# Side-chain recognition between a minibinder and an Anopheles galectin

A phenylalanine projected from a loop of the target, a galectin from Anopheles, presenting an aromatic ring to a helical minibinder of 64 residues. Nearby lay a methionine and a proline, with charged and polar side chains around them.

Target sequence: MAQLPVYNPPSPFLGQLPSGLGLYRKITIRGRMTHDMFNINLQVGPNVDPRDNSALHISIRPREGLIVRNTYQFQSWGVEERFGGCPVQKRSYFDVSITVKPDSYGIAVNGCHFCDFNHRMPYASVRFIHTGPGAQIDAIITE

Starting binder sequence: MSINEDKIEAAELMIEFLREYRKKLKKAKAAGKDPKALDLHFTDEILDKKMKEAKEFLAYLRSQ

Predicted structure:
């Protein structure tokens, strides 16, 4: 099971965050969209079917003009947040950064602040990141 | 720590998160403040449901 940082990982990819998420830690995902949807999930455990509880789900959907944010808890999706449009173009490069803030995740896309997503479960419980398929990933970096 | 132990810890953290959330919600209401203005968007009903789910899951994990 791979730890971060990783460069040119396969898609889909499952990475381990052994120290978990701490306040003001940042995860950056860089890649290029190859399909109409690419998902990033910050998860409690490694499973994807059924998916383990996910504190943050980001679904990049350029054709639909959306970047959807949600949680997945106890095999149920929460209420989607869909505002803000989609600064990622079809079949194009992207940079998504996720910063852990006291009350929210700060999400930046292509170098610009995109939204805050309020915590719906504790960030300290996150142990894994799952990405894709749907993009060629250049790097997943934590700082 | 095993995957099951990680899930137990996560359920315990969720229960504590929900307790702290309810304290914040109660404090905001007592002060006459709109909870949504303080980014407290969960209602008491939602918190009750999540607490029940978390406790049931924790009990299940501990019985394994």
């Amino acid at each position: 099971m791979a730890q971060l940082p990783v460069y040119n990982p396969p898609s889909p990819f499952l990475g381990q965050l052994p120290s978990g998420l701490g306040l003001y830690r940042k995860i950056t995902i860089r890649g290029r969209m190859t399909h109409d949807m690419f998902n990033i999930n910050l998860q409690v455990g490694p499973n994807v079917d059924p998916r383990d509880n996910s504190a943050l789900h980001i679904s990049i959907r350029p054709r639909e003009g959306l970047i959807v944010r949600n949680t997945y808890q106890f095999q149920s999706w929460g209420v989607e947040e869909r505002f803000g449009g989609c600064p990622v173009q079809k079949r194009s490069y992207f940079d998504v950064s996720i910063t852990v803030k006291p009350d929210s995740y700060g999400i930046a896309v292509n170098g610009c602040h995109f939204c805050d997503f309020n915590h719906r479960m504790p960030y300290a419980s996150v142990r894994f990141i799952h990405t894709g398929p749907g993009a060629q990933i250049d790097a997943i970096i934590t700082e | 720590m095993s995957i099951n132990e990680d899930k137990i810890e996560a359920a315990e953290l969720m229960i504590e998160f929900l307790r702290e959330y309810r304290k914040k919600l109660k404090k905001a209401k007592a002060a006459g403040k709109d909870p949504k203005a303080l980014d407290l968007h969960f209602t008491d009903e939602i918190l009750d449901k999540k607490m029940k789910e978390a406790k049931e899951f924790l009990a299940y994990l501990r019985s394994q």

Binding was never measured: all structures and outcomes here came from computational prediction.

In the starting model, the binder's first helix laid Ile3, Ala10, Leu13, Met14 and Phe17 across target Val44, Pro46 and the stretch from His119 to Ser125. Binder Lys7 and Glu9 formed salt bridges with target Asp52 and Arg127, respectively. The second helix met the target's loop phenylalanine, Phe74, and its neighbour Gln73. Each variant was ranked against the parent sequence, the best design up to that round. Substitutions always refer to the binder.

## Round 1

Phe17Asn + Lys50Leu + Glu53Ile made the modelled interaction much weaker, and the variant could not be placed reliably. In the parent, binder Phe17 had covered target His119 through Pro122, while Lys50 and Glu53 met target Gln73 and Phe74. A small amide probably replaced the ring poorly, and leucine could not supply lysine's hydrogen bond, but the effects were not separated.

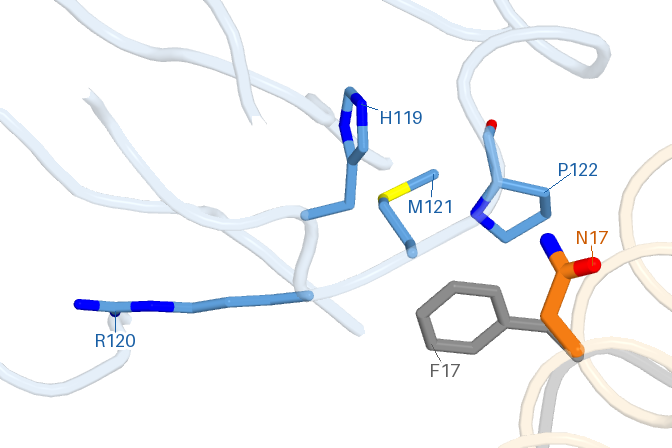
Phe17Asn laid onto the parent's pose, with the old side chain gray, the new one orange, and target His119, Arg120, Met121 and Pro122 blue. Here and below, any dashes link polar atoms that lie close in one sampled model; only those that persist from model to model count as bonds in the text.

## Round 2

With His41Arg + Phe57Tyr, predicted affinity was essentially unchanged, and the parent sequence stayed. Binder loop residue His41 had only grazed target Asn118. Arginine formed a salt bridge with target Glu81 but also approached the positive Arg120, so attraction and repulsion may have cancelled. Binder Tyr57 preserved the packing on target Phe74, and new polar contacts with target Asp103 and Asn118 brought no net benefit.

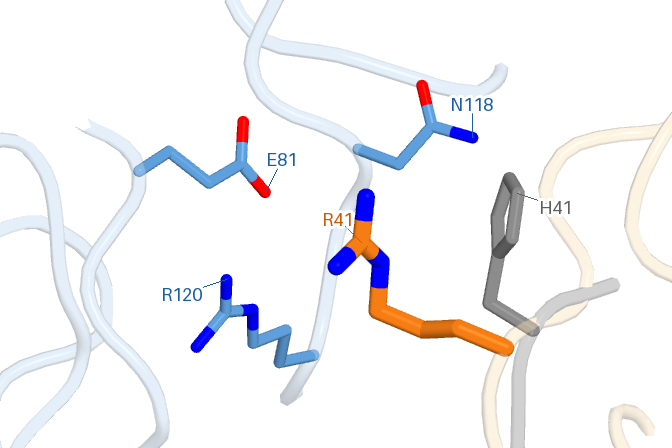
His41Arg beside target Glu81, Asn118 and Arg120.

## Round 3

The Lys50Gly + Phe57Met variant was expected to be a weaker binder. No dependable binding geometry emerged. Glycine removed the side chain that had hydrogen-bonded to target Gln73 and may have loosened the second helix, while methionine replaced a ring lying against target Phe74. Either could have contributed.

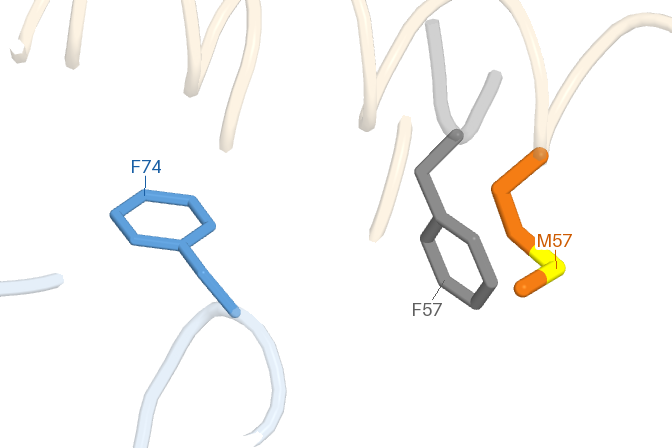
Phe57Met with target Phe74.

## Round 4

Predicted affinity rose with Asp39Thr, which entered the parent sequence. Aspartate in this binder loop had scarcely reached target Asn118, whereas threonine rested against it. The single substitution accounted for the gain, plausibly through closer packing or the removal of a negative charge near target Asp103.

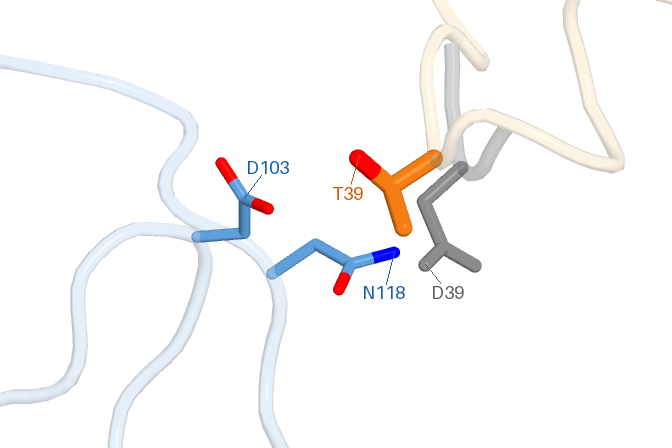
Asp39Thr near target Asp103 and Asn118.

## Round 5

Phe17Trp + Phe57Leu strengthened the modelled interaction, and both were carried forward. Tryptophan spanned the same target segment as phenylalanine, His119 through Pro122, and leucine stayed against target Phe74. Binder Met14 now also reached Phe74 and binder Thr39 met target Asp103, although Leu13 lost target Pro122. The broader indole may have covered its patch better, or the smaller leucine may have let the helices settle differently.

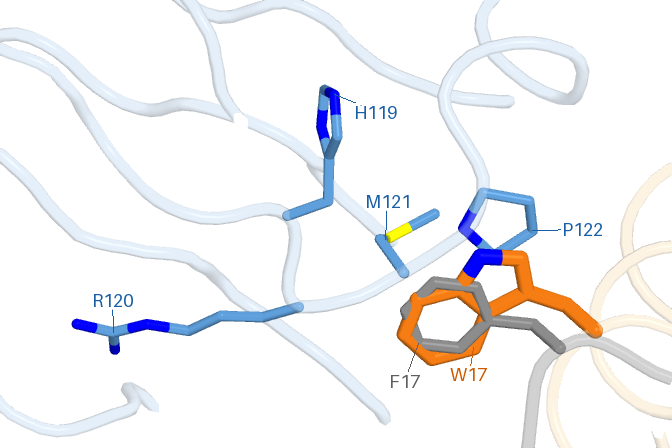
Phe17Trp against target His119, Arg120, Met121 and Pro122.

## Round 6

After Lys7Trp + Met14Tyr, predicted affinity fell sharply. The model found no convincing placement for the binder. Tryptophan could not reproduce the salt bridge from binder Lys7 to target Asp52, and tyrosine put a rigid ring where flexible Met14 had fitted among target Phe74, Met121 and Pro122. Both were plausible liabilities.

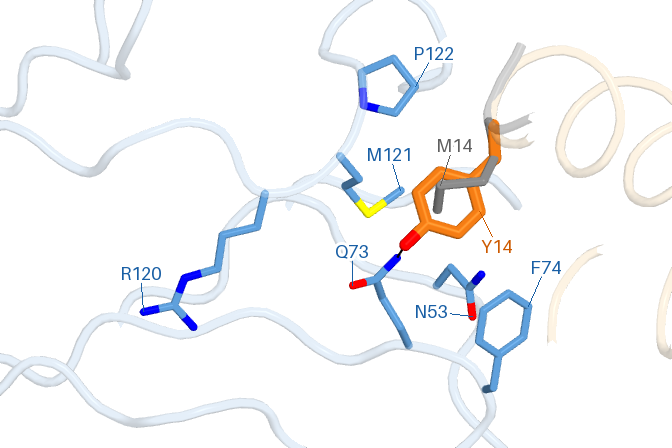
Met14Tyr amid target residues including Gln73, Phe74, Met121 and Pro122.

## Round 7

Ala10Lys + Leu13Ile + Glu53Asn proved far inferior by the score, leaving the binder's position uncertain. Binder Ala10 had faced target Val44, a nonpolar partner probably ill suited to lysine. The other substitutions reshaped side chains that had touched target Ala124, Ser125 and Phe74, so no single cause could be assigned.

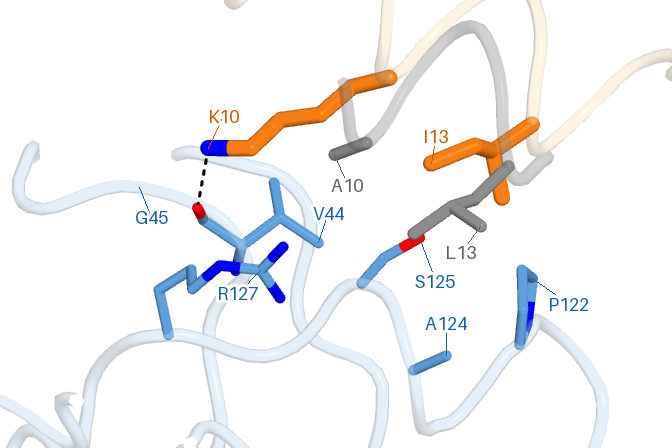
Leu13Ile and Ala10Lys near target Val44, Pro122, Ala124 and Ser125.

## Round 8

Lys55Glu left the modelled interaction about as strong as before and was not retained. Neither side chain at this second-helix position made a lasting contact with the target, which probably explained why reversing the charge mattered so little. Binder Thr39 lost its contact with target Asp103 at no evident cost.

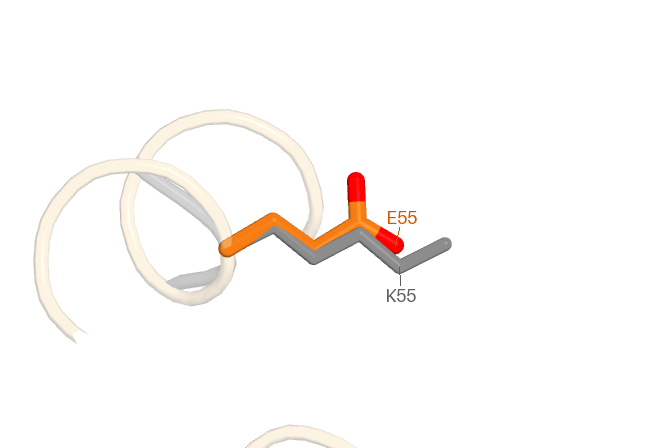
Lys55Glu, with no target residue near enough to be drawn.

## Round 9

Met1Gln + Leu13Ile + Met14Tyr lowered predicted affinity. Binder position 1 remained outside the interface, and Ile13 touched target Pro122 and Ala124 where leucine had touched Ala124 and Ser125. Binder Tyr14 kept methionine's partners and added a hydrogen bond to target Gln73, while Ala10 gained a backbone hydrogen bond to target Ser125. These apparently favourable contacts did not explain the decline.

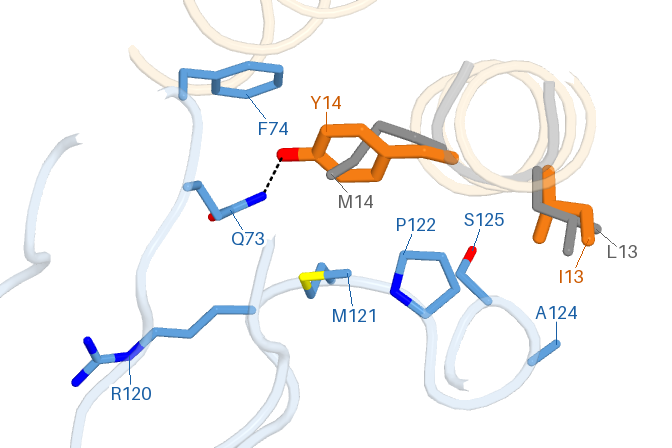
Met14Tyr and Leu13Ile with target Gln73, Phe74, Met121, Pro122, Ala124 and Ser125.

## Round 10

Glu53Asp + Ala54Asp was expected to give a much weaker binder, and its docking was unresolved. In the parent, binder Glu53 had leaned on target Phe74, with Ala54 just brushing the ring. Two adjacent aspartates offered little hydrocarbon to an aromatic surface and may also have destabilized the helix.

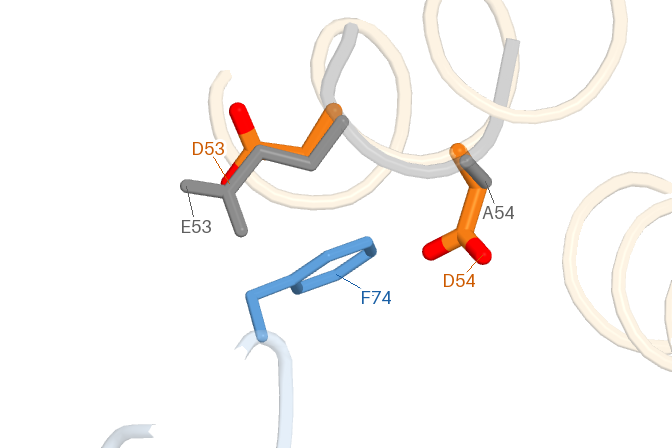
Glu53Asp and Ala54Asp beside target Phe74.

## Round 11

The modelled interaction grew weaker with Phe42Trp + Lys50Leu + Leu57Thr. Binder loop residue 42 still lay against target Arg120, but Leu50 traded the hydrogen bond to target Gln73 for contact with Phe74. Binder Thr57 hardly reached that ring, and Met14 lost it. The new leucine contact apparently fell short of replacing what was lost.

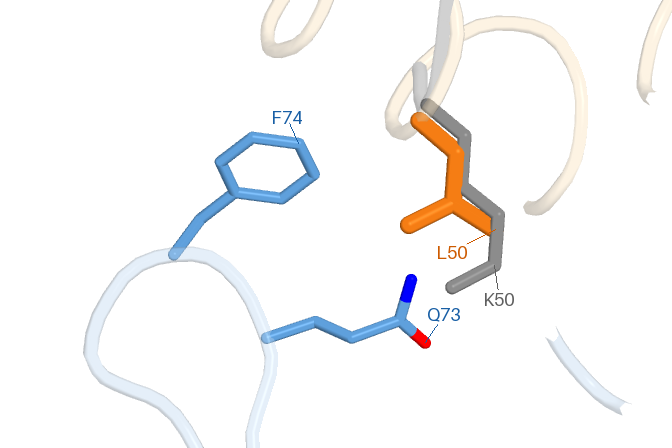
Lys50Leu next to target Gln73 and Phe74.

## Round 12

Ala10Thr + Leu57Glu caused a steep fall in predicted affinity. No trustworthy complex was obtained. Both substitutions brought polar groups to nonpolar contacts, a hydroxyl toward target Val44 and a carboxylate toward target Phe74. The cost of stripping water from these groups was one possible explanation.

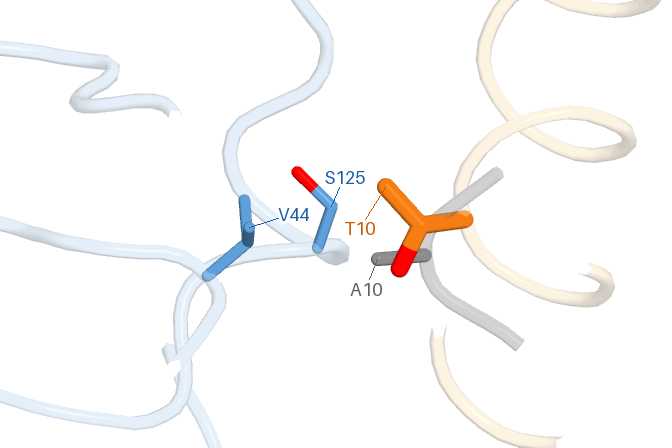
Ala10Thr with target Val44 and Ser125.

## Round 13

Leu13Ile + Leu57Tyr was inferior by the score. Isoleucine added target Pro122 to the existing contacts with Ala124 and Ser125, and tyrosine remained on target Phe74, but binder Met14 no longer touched that ring. The bulkier tyrosine may have disturbed the packing, or β-branched isoleucine may have suited the helix less well.

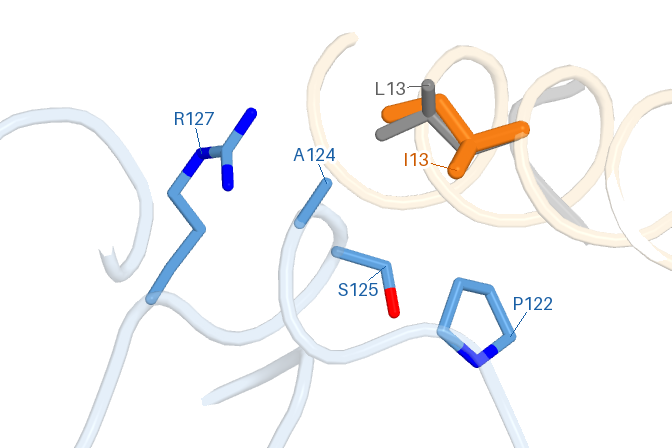
Leu13Ile near target Pro122, Ala124, Ser125 and Arg127.

## Round 14

Predicted affinity fell with Ala10Phe + Leu13Gln + Glu53Phe. Binder Phe10 reached beyond target Val44 to the target's Asn53, Phe74, Met121 and Ser125, and binder Phe53 maintained contact with Phe74. Binder Gln13 exchanged leucine's packing for a hydrogen bond to target Ser125. Lost nonpolar contact or crowding around position 10 may have outweighed the wider reach.

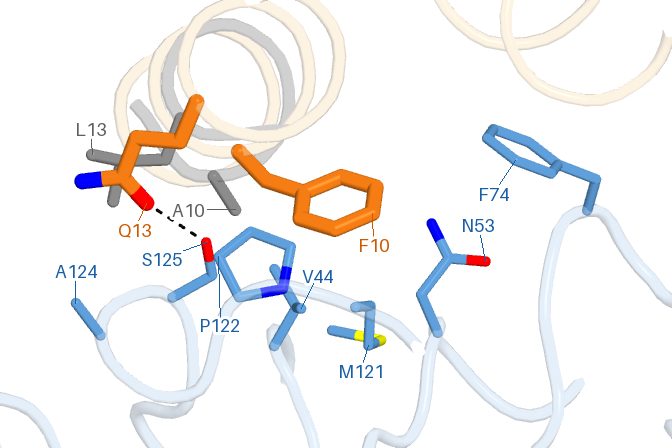
Ala10Phe and Leu13Gln among target Val44, Asn53, Phe74, Met121, Pro122, Ala124 and Ser125.

## Round 15

Lys50Gln + Ala54Val + Leu57Phe greatly weakened the modelled interaction. Glutamine only skimmed target Gln73 and Arg120, without lysine's hydrogen bond. Binder Val54 and Phe57 both pressed against target Phe74, while Met14 lost contact with it. Added bulk on the second helix may have disrupted the way the two helices shared the ring.

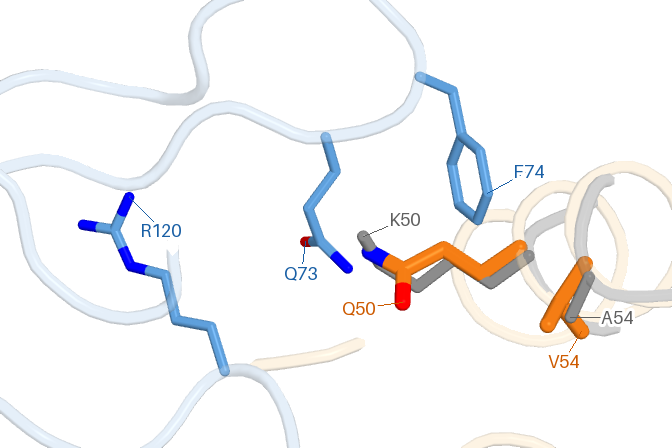
Lys50Gln and Ala54Val beside target Gln73, Phe74 and Arg120.

## Round 16

Met14Tyr alone was expected to make a weaker binder. Tyrosine retained target Phe74, Met121 and Pro122 as partners and again hydrogen-bonded to target Gln73. Since the extra bond did not pay off, flexible methionine probably fitted this space better. The same substitution may have contributed to the losses in rounds 6 and 9.

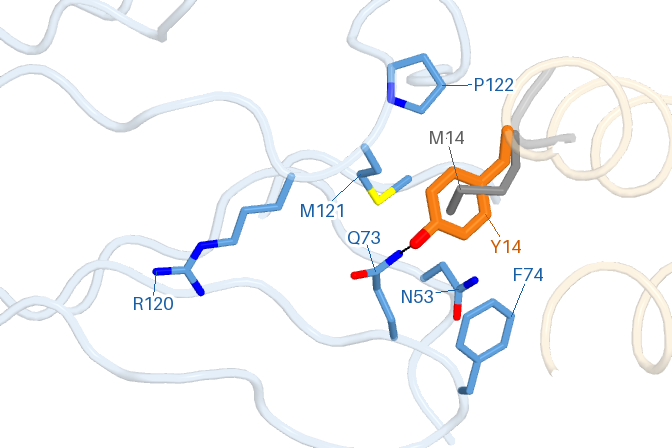
Met14Tyr with target Asn53, Gln73, Phe74, Arg120, Met121 and Pro122.

## Round 17

By the score, Ile3Met + Leu13Tyr + Glu53Ile was far inferior. Each new side chain kept its predecessor's target partners: Pro46 for position 3, Ala124 and Ser125 for 13, and Phe74 for 53. However, binder Lys7 lost its salt bridge to target Asp52, and Ala10 left target Val44. The first helix may have shifted, perhaps to accommodate tyrosine.

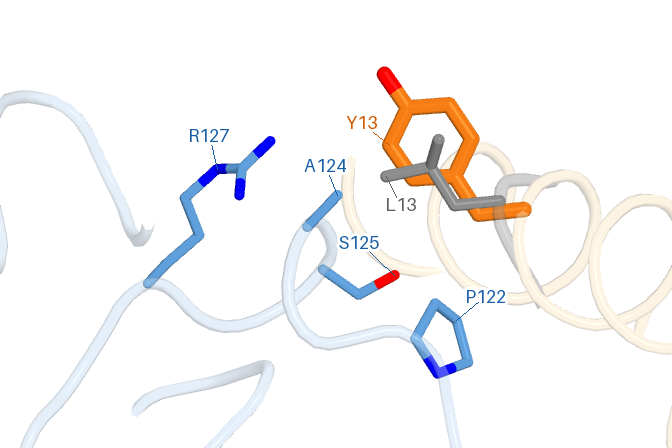
Leu13Tyr near target Pro122, Ala124, Ser125 and Arg127.

## Round 18

With Asp6Ile + Glu53Gln + Leu57Met, predicted affinity rose sharply, and all three joined the parent sequence. Binder position 6 still lay against target Arg127, and positions 53 and 57 against target Phe74, while Thr39 lost target Asp103. The contacts alone therefore did not explain the gain.

Isoleucine may have matched the hydrocarbon stem of the arginine, while neutral glutamine and pliable methionine may have suited the aromatic ring. None was tested alone. Methionine's presence here cast suspicion on the glycine of round 3, although the backgrounds differed.

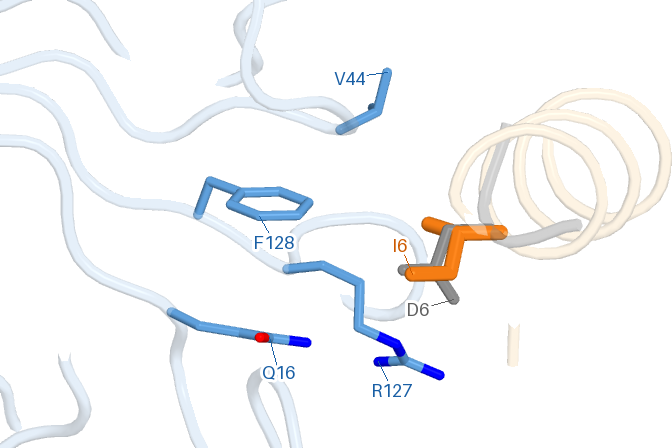
Asp6Ile among target Gln16, Val44, Arg127 and Phe128.

## Round 19

Glu9Gln + Ala54Leu made the modelled interaction far weaker. Neutralizing binder Glu9 removed its salt bridge to target Arg127. Binder Leu54 reached target Phe74 as Met14 lost it, echoing the valine of round 15 and again suggesting competition around the ring. New contacts from binder Ala10 and Leu40 to target Ser125 and Arg120, respectively, did not compensate.

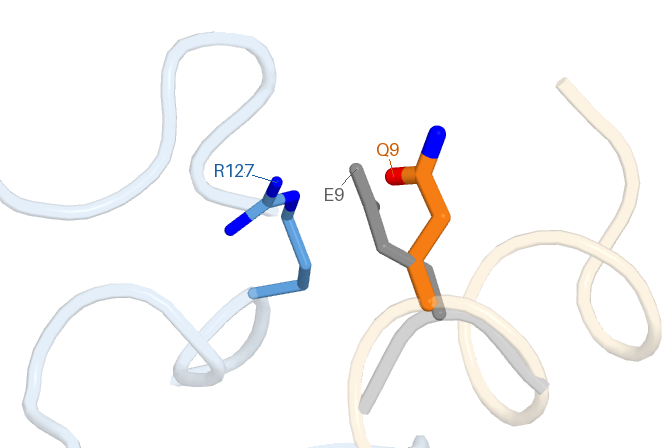
Glu9Gln beside target Arg127.

## The resulting design

The round 18 variant was the best overall and was expected to be a much stronger binder than the starting design. It differed from the start by Asp6Ile + Phe17Trp + Asp39Thr + Glu53Gln + Phe57Met, and its interface was predicted with confidence.

Final binder sequence: MSINEIKIEAAELMIEWLREYRKKLKKAKAAGKDPKALTLHFTDEILDKKMKQAKEMLAYLRSQ

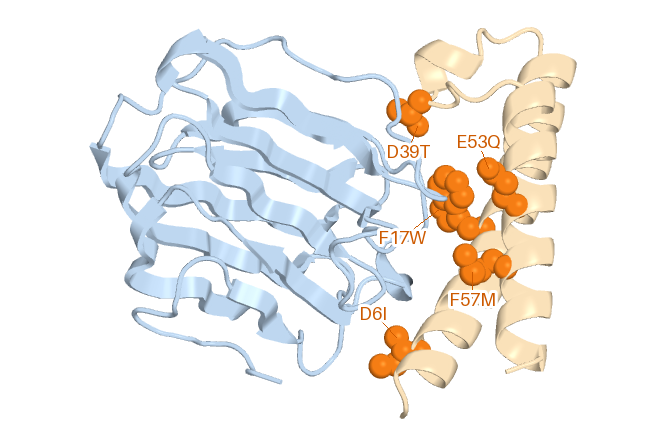
The whole final complex, with the target pale blue, the binder pale orange, and side chains that differ from the start as orange spheres.

## What the target asked of a binder

The predictions favoured a largely nonpolar face on the binder's first helix. A broad aromatic, Trp17, covered target His119 through Pro122, and flexible Met14 lay among target Phe74, Met121 and Pro122. Binder Leu13 rested on target Ala124 and Ser125, small Ala10 on target Val44, Ile3 on target Pro46, and Ile6 on target Arg127. On the second helix, the preferred design met target Phe74 with uncharged, flexible Gln53 and Met57 and kept Ala54 small.

Polar partners framed this packing: binder Lys7 for target Asp52, Glu9 for target Arg127, and Lys50 for target Gln73. In the binder's loop, threonine was favoured over aspartate at position 39, His41 hydrogen-bonded to target Asn118, and Phe42 lay against target Arg120.

The clearest thing to avoid was tyrosine at binder position 14, which lowered predicted affinity by itself. On the less direct evidence of combined substitutions, the predictions also disfavoured replacing binder Lys7, Glu9, Leu13 or Lys50, enlarging Ala10 or Ala54, and placing threonine or glutamate at position 57. Overall, they favoured keeping the salt bridges intact and both helices in touch with target Phe74 over simply adding contacts.